Designing an antibody against a bacterial immunity protein 35 domain

A lone arginine stands out among the tyrosines, histidines and small loop residues of this binding site. The target is a bacterial immunity protein 35 domain-containing protein, and the binder is an antibody Fv.

Target sequence: MEYEVAKQRVHKFINDRFDSDDELIIEDEGIIETDFGWVFPYDSKKFLESGELIYASVGNAPIIFDNRDESIHITGTAHDVDYYINQHQEYYNPQS

Starting design: VH: EVQLVESGGGLIQPGGSLRLSCAASGFTFSEYQMSWVRQAPGKGLEWVSVIFNIGLTNYADSVKGRFTISRDNSKNTLYLQMSSLRAEDTAVYYCAREEYNPFDYWGQGTMVTVSS VL: DIQMTQSPFTLSASVGDRVTITCRASQSVYGHLNWYQQKPGKAPKLLIYANRRLESGVPSRFSGSESGTDFTLTISSLQPEDFATYYCQQFDPSGDTFGQGTKVEIK

In silico complex, binder last:
């Protein structure tokens, strides 16, 4: 799947999944490319456009997109992103 | 040891309101997503709602607009405010912890009965 | 919404039997599949996550497998403590979706 299509699918997922007062948008500077796909951080549109903390989304659970099977995975907030990437690589293998 | 303890269940009339609580211990509560899952007597599991740290939430269509999930991280407590209760809301309500993996820890549940 | 259809609804088996429970997703757009065990009067317990990974402390007689949108929980040699109801679960944009459950009973 092309990067831009995957990004659009994740954008739709977070805005469908969460009941937010503001549009959630992918934070481009924080996107991580992996050998299985991408990791997409996101925040509210108002926070990203203004930089004001009052508009910030409260999650820091970025979204893993696995390009091998086009699956979408919500990470957690108890660890940094590298932890979740390593857990995904260790535990998730869609083509075994 | 991770523990989740629900309370606040009981008998309520249709159209009534009730607030459920889930007291958490044994982990850093503020760092986890939390969900409510319910089970009607003799029936399967039904996901109800999720809350992330603060602000981001989602609800099952069957409860949207009637139920409000919230949390107080200073008290390690998850809440479910239920209003406009219906007979079909009769169930055991579980709180459950979520972190990348599925629901890895569940409380014992609290029974809500909605009956005339 | 992704619908999860479990089969069979009820399964009768004897101790030592190989037991297989199937869960079918209506589509494979999101996430991966998890399995839970529930005994009467108790909360569900996670058995398997990420289609086939055993949760810590779960006996190795439990295993998961997948083929397309079909997912299977297998108990290689049923034990007395394995008589319970089993649920599959998957994420989707409208929330999490559980199968309707499979009750495993003594034959």
């Amino acid at each position: 799947m092309e990067y831009e299509v995957a990004k659009q699918r994740v954008h739709k997922f977070i805005n469908d999944r969460f009941d937010s007062d503001d549009e959630l948008i992918i934070e481009d500077e924080g996107i991580i490319e992996t050998d299985f796909g991408w990791v997409f951080p996101y925040d509210s549109k108002k926070f990203l456009e203004s930089g004001e903390l009052i508009y910030a989304s409260v999650g820091n659970a970025p979204i893993i997109f696995d390009n091998r099977d086009e699956s979408i995975h919500i990470t957690g907030t108890a660890h940094d992103v590298d932890y979740y990437i390593n857990q995904h690589q260790e535990y998730y293998n869609p083509q075994s | 040891e991770v523990q989740l303890v629900e309370s606040g269940g009981g008998l309520i009339q249709p159209g009534g309101s009730l607030r459920l609580s889930c007291a958490a211990s044994g982990f850093t509560f503020s760092e986890y997503q939390m969900s409510w899952v319910r089970q009607a007597p003799g029936k399967g599991l039904e996901w109800v709602s999720v809350i992330f740290n603060i602000g981001l939430t989602n609800y099952a269509d069957s409860v949207k607009g009637r139920f409000t999930i919230s949390r107080d991280n200073s008290k390690n407590t998850l809440y479910l405010q239920m209003s406009s209760l219906r007979a079909e809301d009769t169930a055991v309500y579980y709180c459950a912890r979520e972190e990348y993996n599925p629901f890895d820890y569940w409380g014992q549940g609290t029974m809500v009965t909605v009956s005339s | 919404d992704i619908q999860m259809t479990q089969s069979p609804f009820t399964l009768s088996a004897s101790v030592g039997d190989r037991v297989t429970i199937t869960c079918r997703a209506s589509q494979s757009v999101y996430g991966h599949l998890n399995w839970y065990q529930q005994k009467p009067g108790k909360a569900p317990k996670l058995l398997i996550y990420a289609n086939r990974r055993l949760e810590s402390g779960v006996p190795s007689r439990f295993s998961g497998s997948e083929s397309g949108t079909d997912f299977t929980l297998t108990i290689s040699s049923l034990q007395p403590e394995d008589f319970a109801t089993y649920y599959c679960q998957q994420f989707d944009p409208s929330g999490d979706t559980f199968g309707q459950g499979t009750k495993v009973e003594i034959k």

Nothing here is measured in a lab: every structure and outcome is computed. Heavy and light chain residues carry the prefixes H: and L:, target residues have no prefix, and numbering is sequential along each chain. Each variant is made from the parent, the best design so far, which stays the same unless a new one is named.

1. Is the variant with asparagine in place of H:Gly55 predicted to bind more tightly or more loosely than the parent? Result: Neither; it is predicted to bind about as well. In CDR-H2, the glycine only brushes Asp19, and the asparagine only brushes Ser20 and Ala56. H:Phe52 loses Ala61 and H:Ile54 loses Val58, while L:Phe91 gains Phe13, so the changes may roughly cancel.

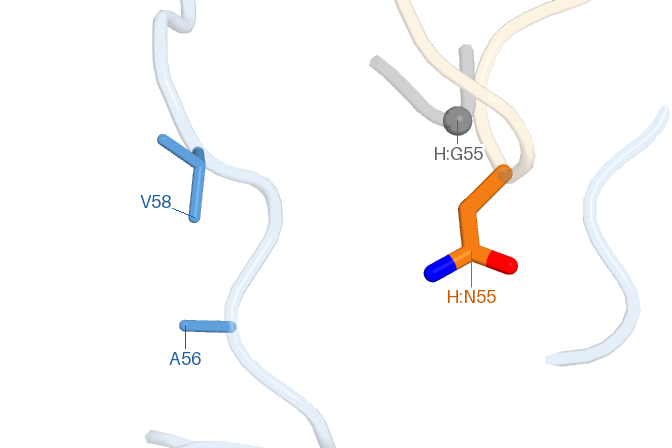
Asparagine (new, orange) in place of H:Gly55 (old, gray), with target residues Ala56 and Val58 (blue). Only one of the repeated predictions is pictured each time, with dashes for its possible hydrogen bonds; the discussion ignores those that don't recur across predictions.

2. Do histidine in place of H:Gln33, phenylalanine in place of L:His32 and serine in place of L:Arg52 undermine the parent or build on it? Result: They undermine predicted binding severely. The original side chains hydrogen-bond to the Thr75 backbone, His73 and the Asn93 backbone, respectively. Phenylalanine cannot supply such a bond, but the variant has no reliable pose, and no single replacement can be blamed.

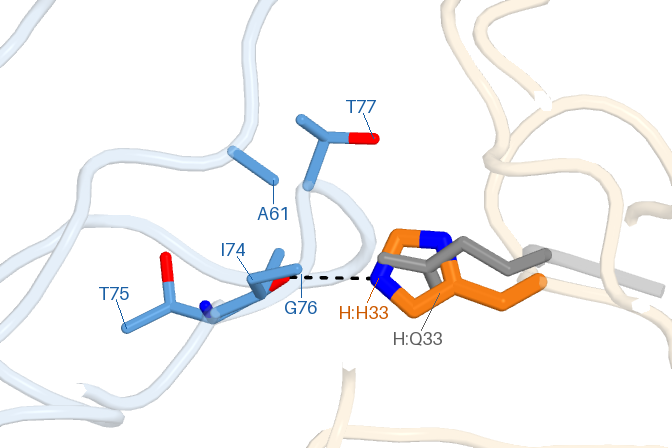
Histidine in place of H:Gln33, with Ala61, Thr75 and Thr77.

3. Relative to the parent, do serine in place of H:Tyr100, serine in place of L:Val29 and isoleucine in place of L:Gly31 make a tighter or a looser binder? Result: Far looser, by prediction. In the parent, the CDR-H3 tyrosine lies against Thr75, Tyr84 and His88, hydrogen-bonding to the last. In CDR-L1, the valine grazes Glu70 and Ser71, and the glycine shares a backbone hydrogen bond with Ile72. Serine probably cannot cover the tyrosine's patch, though the new pose is too uncertain to tell.

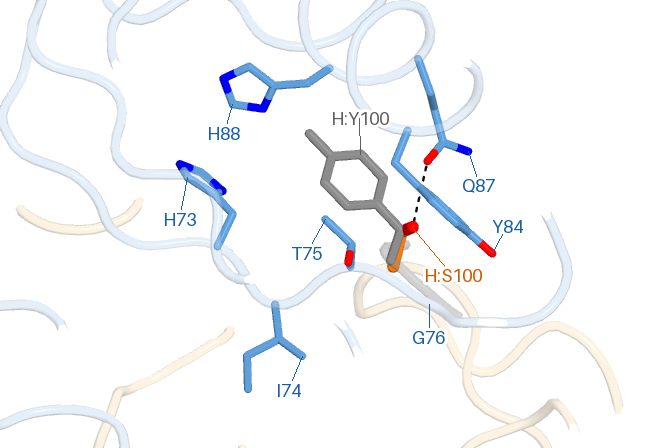
Serine in place of H:Tyr100, with Thr75, Tyr84 and His88.

4. With leucine in place of H:Tyr59, is binding expected to be tighter or looser? Result: Neither; it is expected to stay about the same. Either side chain at this CDR-H2 position only skims Asp19, which suggests the ring adds little here. New contacts from H:Ile54 to Gly59 and Asn60, and from L:Phe91 to Phe13, bring no clear benefit.

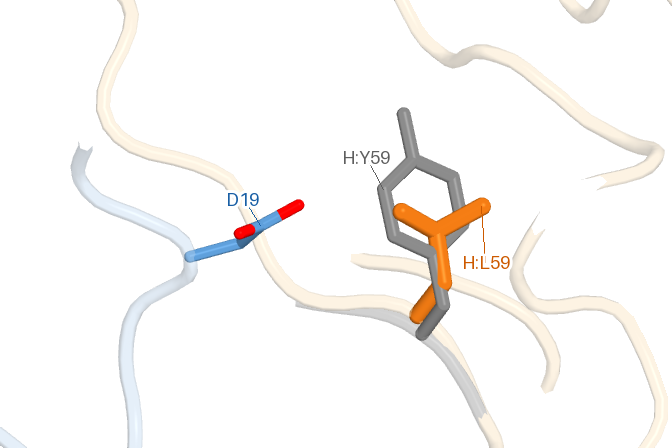
Leucine in place of H:Tyr59, with Asp19.

5. Do proline in place of L:Gly31, tyrosine in place of L:His32 and glutamine in place of L:Arg52 undermine the parent or build on it? Result: They undermine modelled binding. The old residues hydrogen-bond to the Ile72 backbone, His73 and the Asn93 backbone, respectively. Proline restricts a loop's shape and tyrosine is bulkier than histidine, so CDR-L1 may fit less well, but no trustworthy pose confirms this.

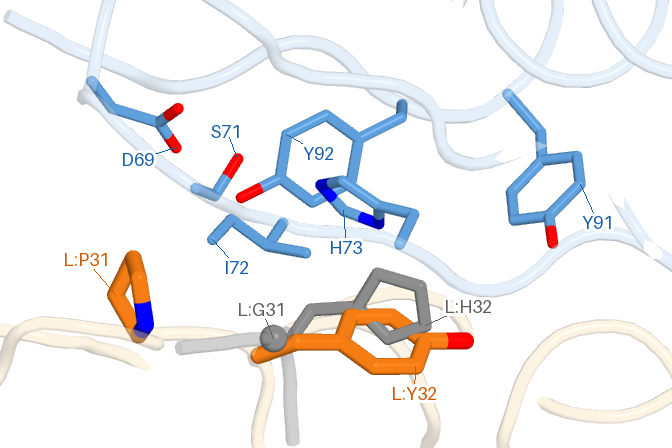
Tyrosine in place of L:His32 and proline in place of L:Gly31, with Ile72, His73 and Tyr92.

6. Relative to the parent, do glycine in place of H:Phe52 and aspartate in place of L:Tyr30 give a tighter or a looser binder? Result: Looser, as computed. The CDR-H2 phenylalanine covers Phe18, Ala61 and Ile74, while the CDR-L1 tyrosine covers Phe13 and Ile72. The variant cannot be placed with confidence, but stripping both rings from nonpolar surfaces is a plausible cause.

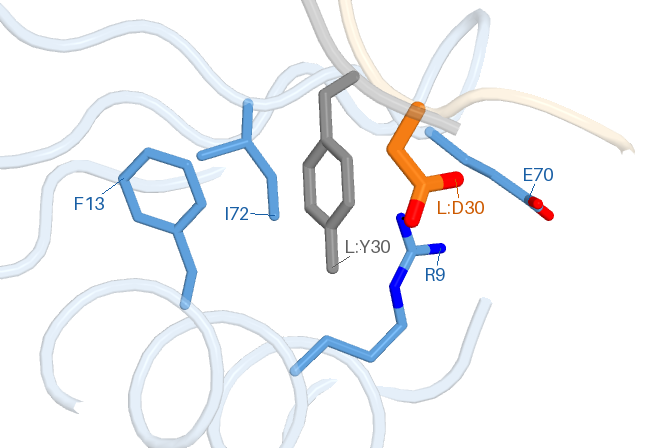
Aspartate in place of L:Tyr30, with Phe13, Glu70 and Ile72.

7. Is the variant with lysine in place of H:Glu31 and aspartate in place of H:Glu99 predicted to bind more tightly or more loosely? Result: It is predicted to bind more tightly and becomes the parent. In CDR-H1, lysine keeps a backbone hydrogen bond to Thr77 and still rests on Ala78, though without the backbone bond to it. In CDR-H3, aspartate keeps both the packing and the hydrogen bond with Tyr84. These contacts do not explain the gain. Less negative charge may suit this acidic target, or the shorter acid may fit better.

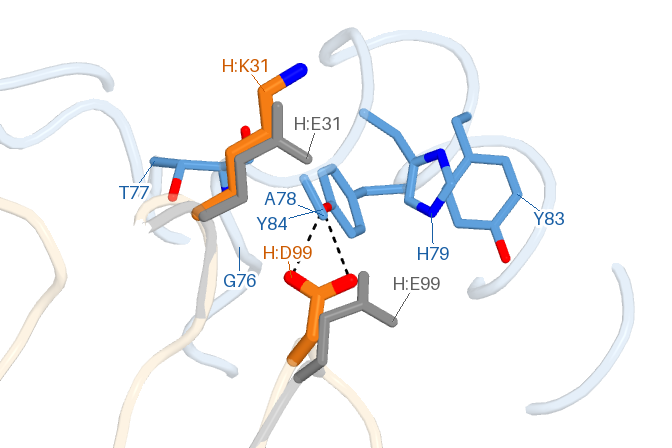
Aspartate in place of H:Glu99 and lysine in place of H:Glu31, with Thr77, Ala78 and Tyr84.

8. Does histidine in place of H:Gln33, on its own, undermine the parent or build on it? Result: It undermines predicted binding. This CDR-H1 position keeps its hydrogen bond to the Thr75 backbone. H:Phe52 loses Ala61, while H:Ile54 reaches Asn60 and L:Arg53 gains a hydrogen bond to Tyr91. These mixed changes offer no clear reason for the decline.

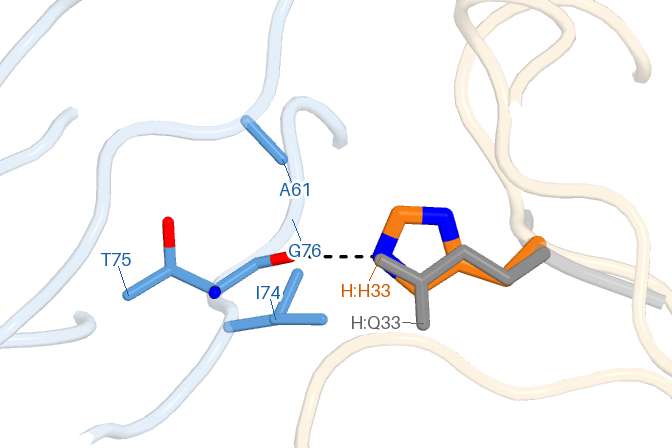
Histidine in place of H:Gln33, with Ala61, Ile74 and Thr75.

9. Relative to the parent, do threonine in place of H:Tyr100, serine in place of L:Ala50 and glycine in place of L:Asp92 make a tighter or a looser binder? Result: Much looser, as modelled. The parent's tyrosine spans Ile74, Thr75, Tyr84, Gln87 and its hydrogen-bond partner His88. The CDR-L2 alanine grazes Tyr91, and the CDR-L3 aspartate bonds to Arg17 through its backbone. No dependable pose emerges, but losing the tyrosine's reach with nothing to compensate probably contributes.

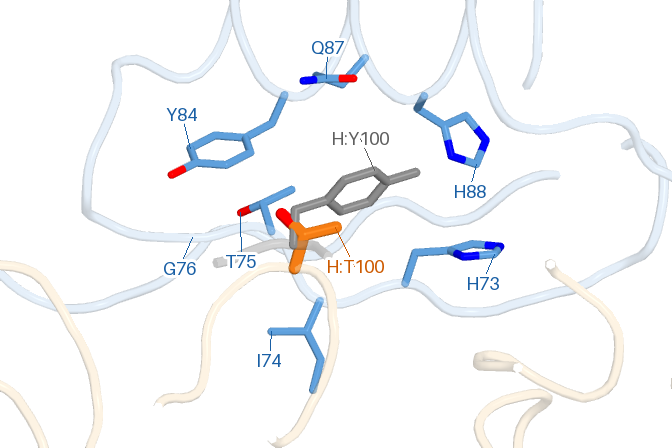
Threonine in place of H:Tyr100, with Thr75, Tyr84 and His88.

10. With isoleucine in place of L:Arg53, is binding expected to be tighter or looser? Result: Neither; expected affinity is about the same. Both side chains lean on Tyr91 from CDR-L2. In this parent, arginine appears to serve mainly as a packing surface, which isoleucine also provides.

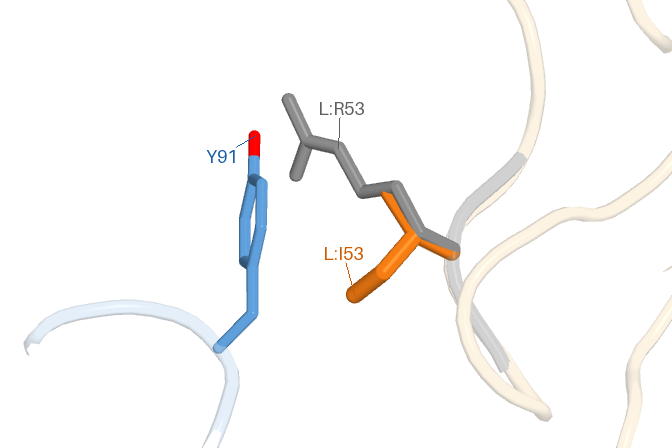
Isoleucine in place of L:Arg53, with Tyr91 and the old binder laid onto the new pose.

11. Does tyrosine in place of H:Phe52 undermine the parent or build on it? Result: Neither; predicted binding keeps pace. The ring still meets Phe18 and Ile74, although it loses Ala61. Aromatic packing seems to be what counts, with the added hydroxyl tolerated.

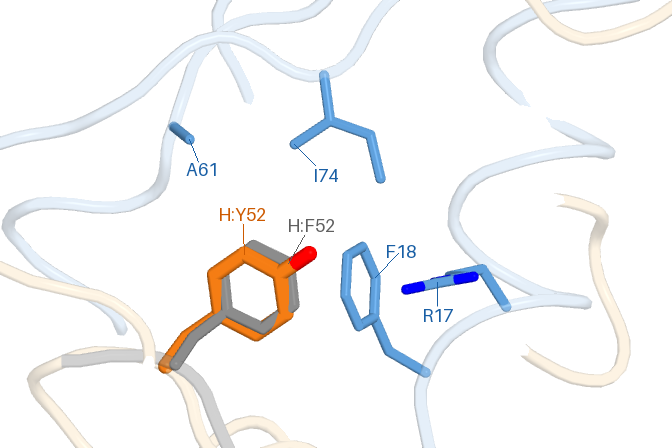
Tyrosine in place of H:Phe52, with Phe18, Ala61 and Ile74.

12. Relative to the parent, do leucine in place of H:Gln33, valine in place of L:His32 and arginine in place of L:Tyr49 give a tighter or a looser binder? Result: Looser, by prediction. Leucine trades the Thr75 backbone hydrogen bond for packing against Thr77. Valine touches His73 and Tyr92 but cannot keep the bond to His73, and the framework arginine gives up the tyrosine's contact with Tyr91. Elsewhere, H:Asn53 loses a hydrogen bond to Thr77 and L:Arg53 gains one to Gln87. Any of the losses could matter.

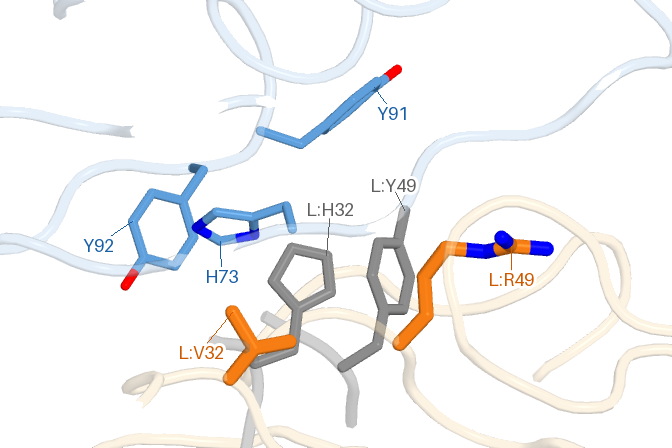
Valine in place of L:His32 and arginine in place of L:Tyr49, with His73, Tyr91 and Tyr92.

13. Is the variant with serine in place of both H:Asp99 and L:Arg53 predicted to bind more tightly or more loosely? Result: Far more loosely, according to the prediction. In the parent, the aspartate packs against and hydrogen-bonds to Tyr84, while the arginine rests on Tyr91. The variant's placement is uncertain, but serine may be too short for either job. Variant 10 does not settle which matters, since isoleucine preserves packing that serine may not.

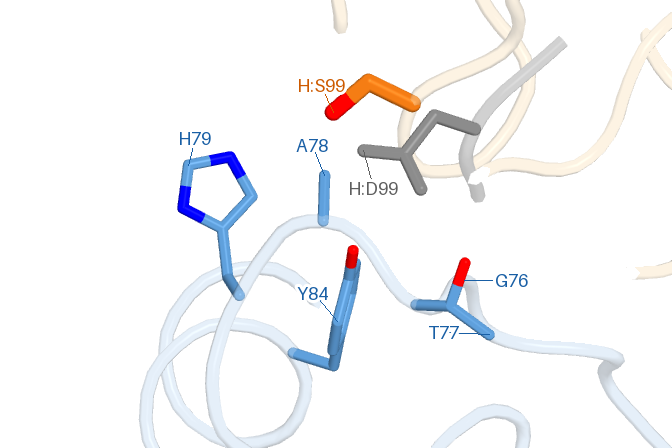
Serine in place of H:Asp99, with Thr77, Ala78 and Tyr84.

14. Do leucine in place of H:Val50, histidine in place of H:Tyr100 and glutamine in place of L:Asn51 undermine the parent or build on it? Result: They undermine computed binding. Histidine keeps Thr75, Tyr84 and Gln87 but loses Ile74 and His88, moving its hydrogen bond to Gln87. The CDR-H2 leucine only grazes Arg17 and Phe18, and the CDR-L2 glutamine only grazes Tyr92, little more than their predecessors manage. H:Asn53 also loses its bond to Thr77. Giving up the His88 contact may be part of the cost.

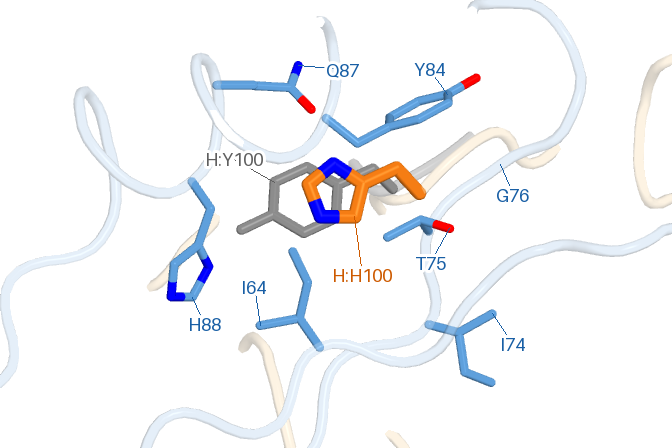
Histidine in place of H:Tyr100, with Tyr84, Gln87 and His88.

15. Relative to the parent, does alanine in place of H:Ile54 make a tighter or a looser binder? Result: Tighter, as modelled, and this variant becomes the parent. Alanine keeps the CDR-H2 contact with Val58, and L:Arg53 gains a hydrogen bond to the Glu90 backbone. A methyl group appears sufficient against this target loop, and shedding bulk may let the antibody settle more favorably.

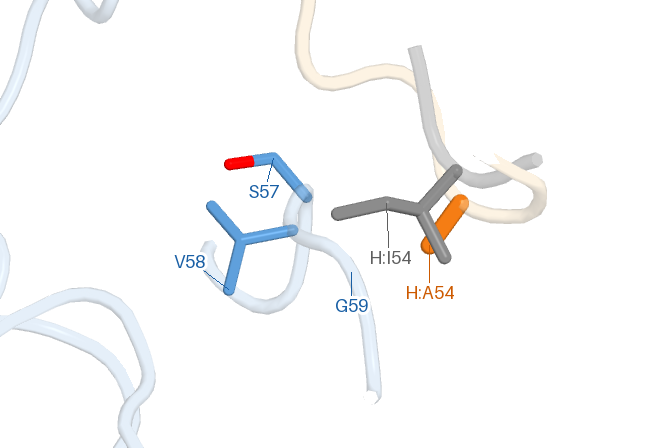
Alanine in place of H:Ile54, with Ser57, Val58 and Gly59.

16. With histidine in place of H:Gln33, methionine in place of H:Tyr100 and tyrosine in place of L:Gly31, is binding expected to be tighter or looser? Result: It is expected to be tighter, and all three replacements pass into the new parent. Histidine exchanges the Thr75 backbone bond for packing against Thr77. Methionine keeps Thr75 and Tyr84 but releases Ile74, Gln87 and His88. Where the parent's glycine merely brushes Tyr92, L:Tyr31 nestles against His88, Tyr91 and Tyr92 and hydrogen-bonds to His88. Elsewhere, H:Tyr59 gains Asp19, H:Asp99 gains Gly76 and L:Tyr30 gains His73, while H:Lys31 stops packing against Ala78. The light chain seems to take over His88, which could explain why H:Tyr100 is dispensable here. No replacement can claim the gain alone, and H:His33 by itself is unfavorable in variant 8.

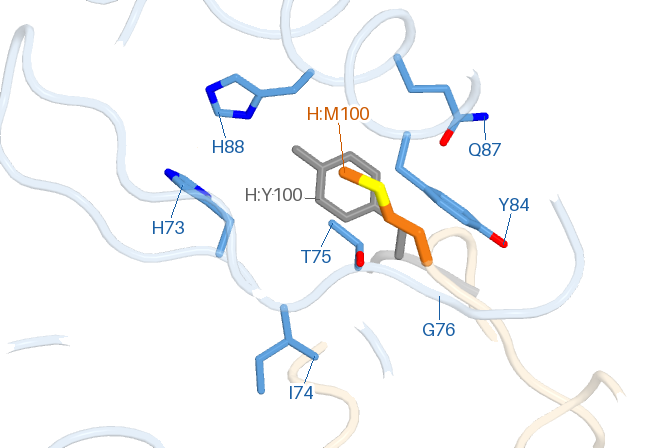
Methionine in place of H:Tyr100, with Thr75, Tyr84 and His88.

17. Does phenylalanine in place of L:His32 undermine the parent or build on it? Result: It undermines predicted binding severely. Phenylalanine lies against His73 and Tyr92, but the hydrogen bond to His73 disappears and the pose shifts. L:Tyr30 loses Ser71 and His73, and H:Tyr59 loses Asp19. New contacts with Arg17, Thr77 and Ala78 do not compensate, which suggests that the histidine's bond helps align the interface.

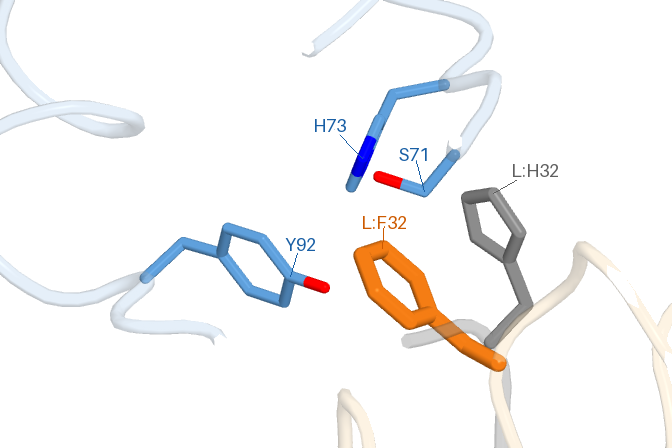
Phenylalanine in place of L:His32, with Ser71, His73 and Tyr92 and the old binder laid onto the new pose.

18. Relative to the parent, do serine in place of L:Arg52 and lysine in place of L:Arg53 give a tighter or a looser binder? Result: Far looser, as computed. Neither residue at L:52 holds a lasting target contact. Lysine stays against Tyr91 but loses the arginine's salt bridge to Glu90, and regained heavy chain contacts with Thr77 and Ala78 do not rescue it. The bridge is a likely cause, though the replacements are not separated. The parent of variant 10 has no such bridge to lose, which may explain its tolerance.

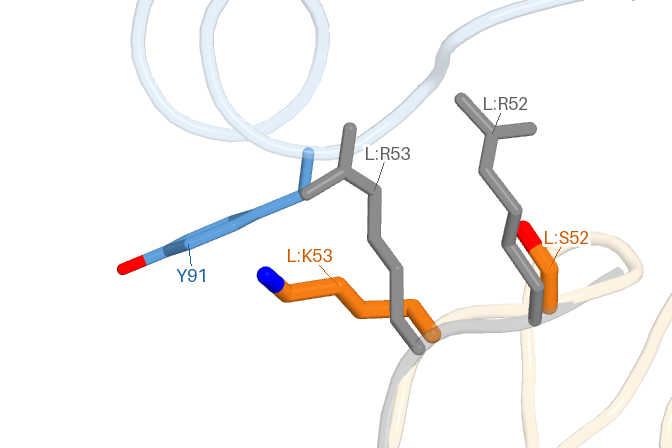
Lysine in place of L:Arg53 and serine in place of L:Arg52, with Tyr91 and the old binder laid onto the new pose.

The best design overall is variant 16, which carries H:Lys31, H:His33, H:Ala54, H:Asp99, H:Met100 and L:Tyr31. It is predicted to bind far better than the start, with moderate confidence in its modelled interface.

Final design: VH: EVQLVESGGGLIQPGGSLRLSCAASGFTFSKYHMSWVRQAPGKGLEWVSVIFNAGLTNYADSVKGRFTISRDNSKNTLYLQMSSLRAEDTAVYYCAREDMNPFDYWGQGTMVTVSS VL: DIQMTQSPFTLSASVGDRVTITCRASQSVYYHLNWYQQKPGKAPKLLIYANRRLESGVPSRFSGSESGTDFTLTISSLQPEDFATYYCQQFDPSGDTFGQGTKVEIK

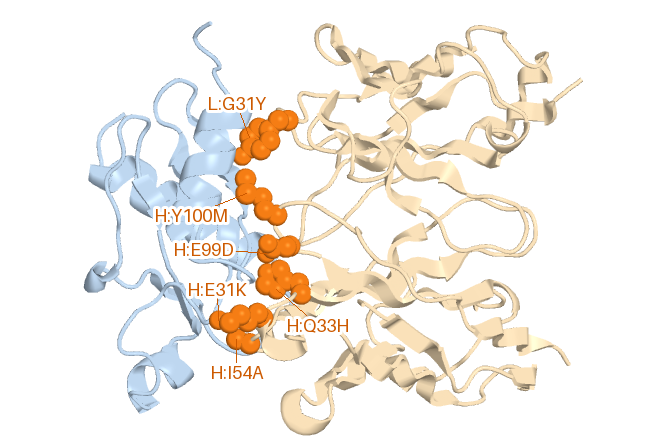
The whole final complex, with the target pale blue, the binder pale orange and side chains that differ from the start as orange spheres.

On the light chain, the predictions favor histidine at L:32 to hydrogen-bond with His73, and arginine at L:53 where it can reach Glu90. Tyrosines at L:30, L:31 and L:49 cover the aromatic surface formed by His73, His88, Tyr91 and Tyr92. The site's lone arginine, Arg17, pairs with L:Asp92, although no variant isolates that salt bridge.

On the heavy chain, they favor an aromatic ring at H:52 against Phe18 and a small side chain at H:54. Nearby, the untested H:Leu56 provides nonpolar packing against Phe18, Leu24 and Tyr42. Aspartate at H:99, favored together with lysine at H:31, bonds to Tyr84 and the backbone of Thr77 and Ala78. H:100 appears to need a large side chain over Thr75 and Tyr84: either tyrosine, or methionine accompanied by L:Tyr31 and H:His33.

The predictions argue against exchanging the His73 hydrogen bond for packing alone. Less directly, since the evidence comes from combined replacements, they also argue against leaving His88 without a partner, cutting H:52, H:99 or H:100 down to a very small residue, and assuming that lysine can stand in for arginine beside Glu90.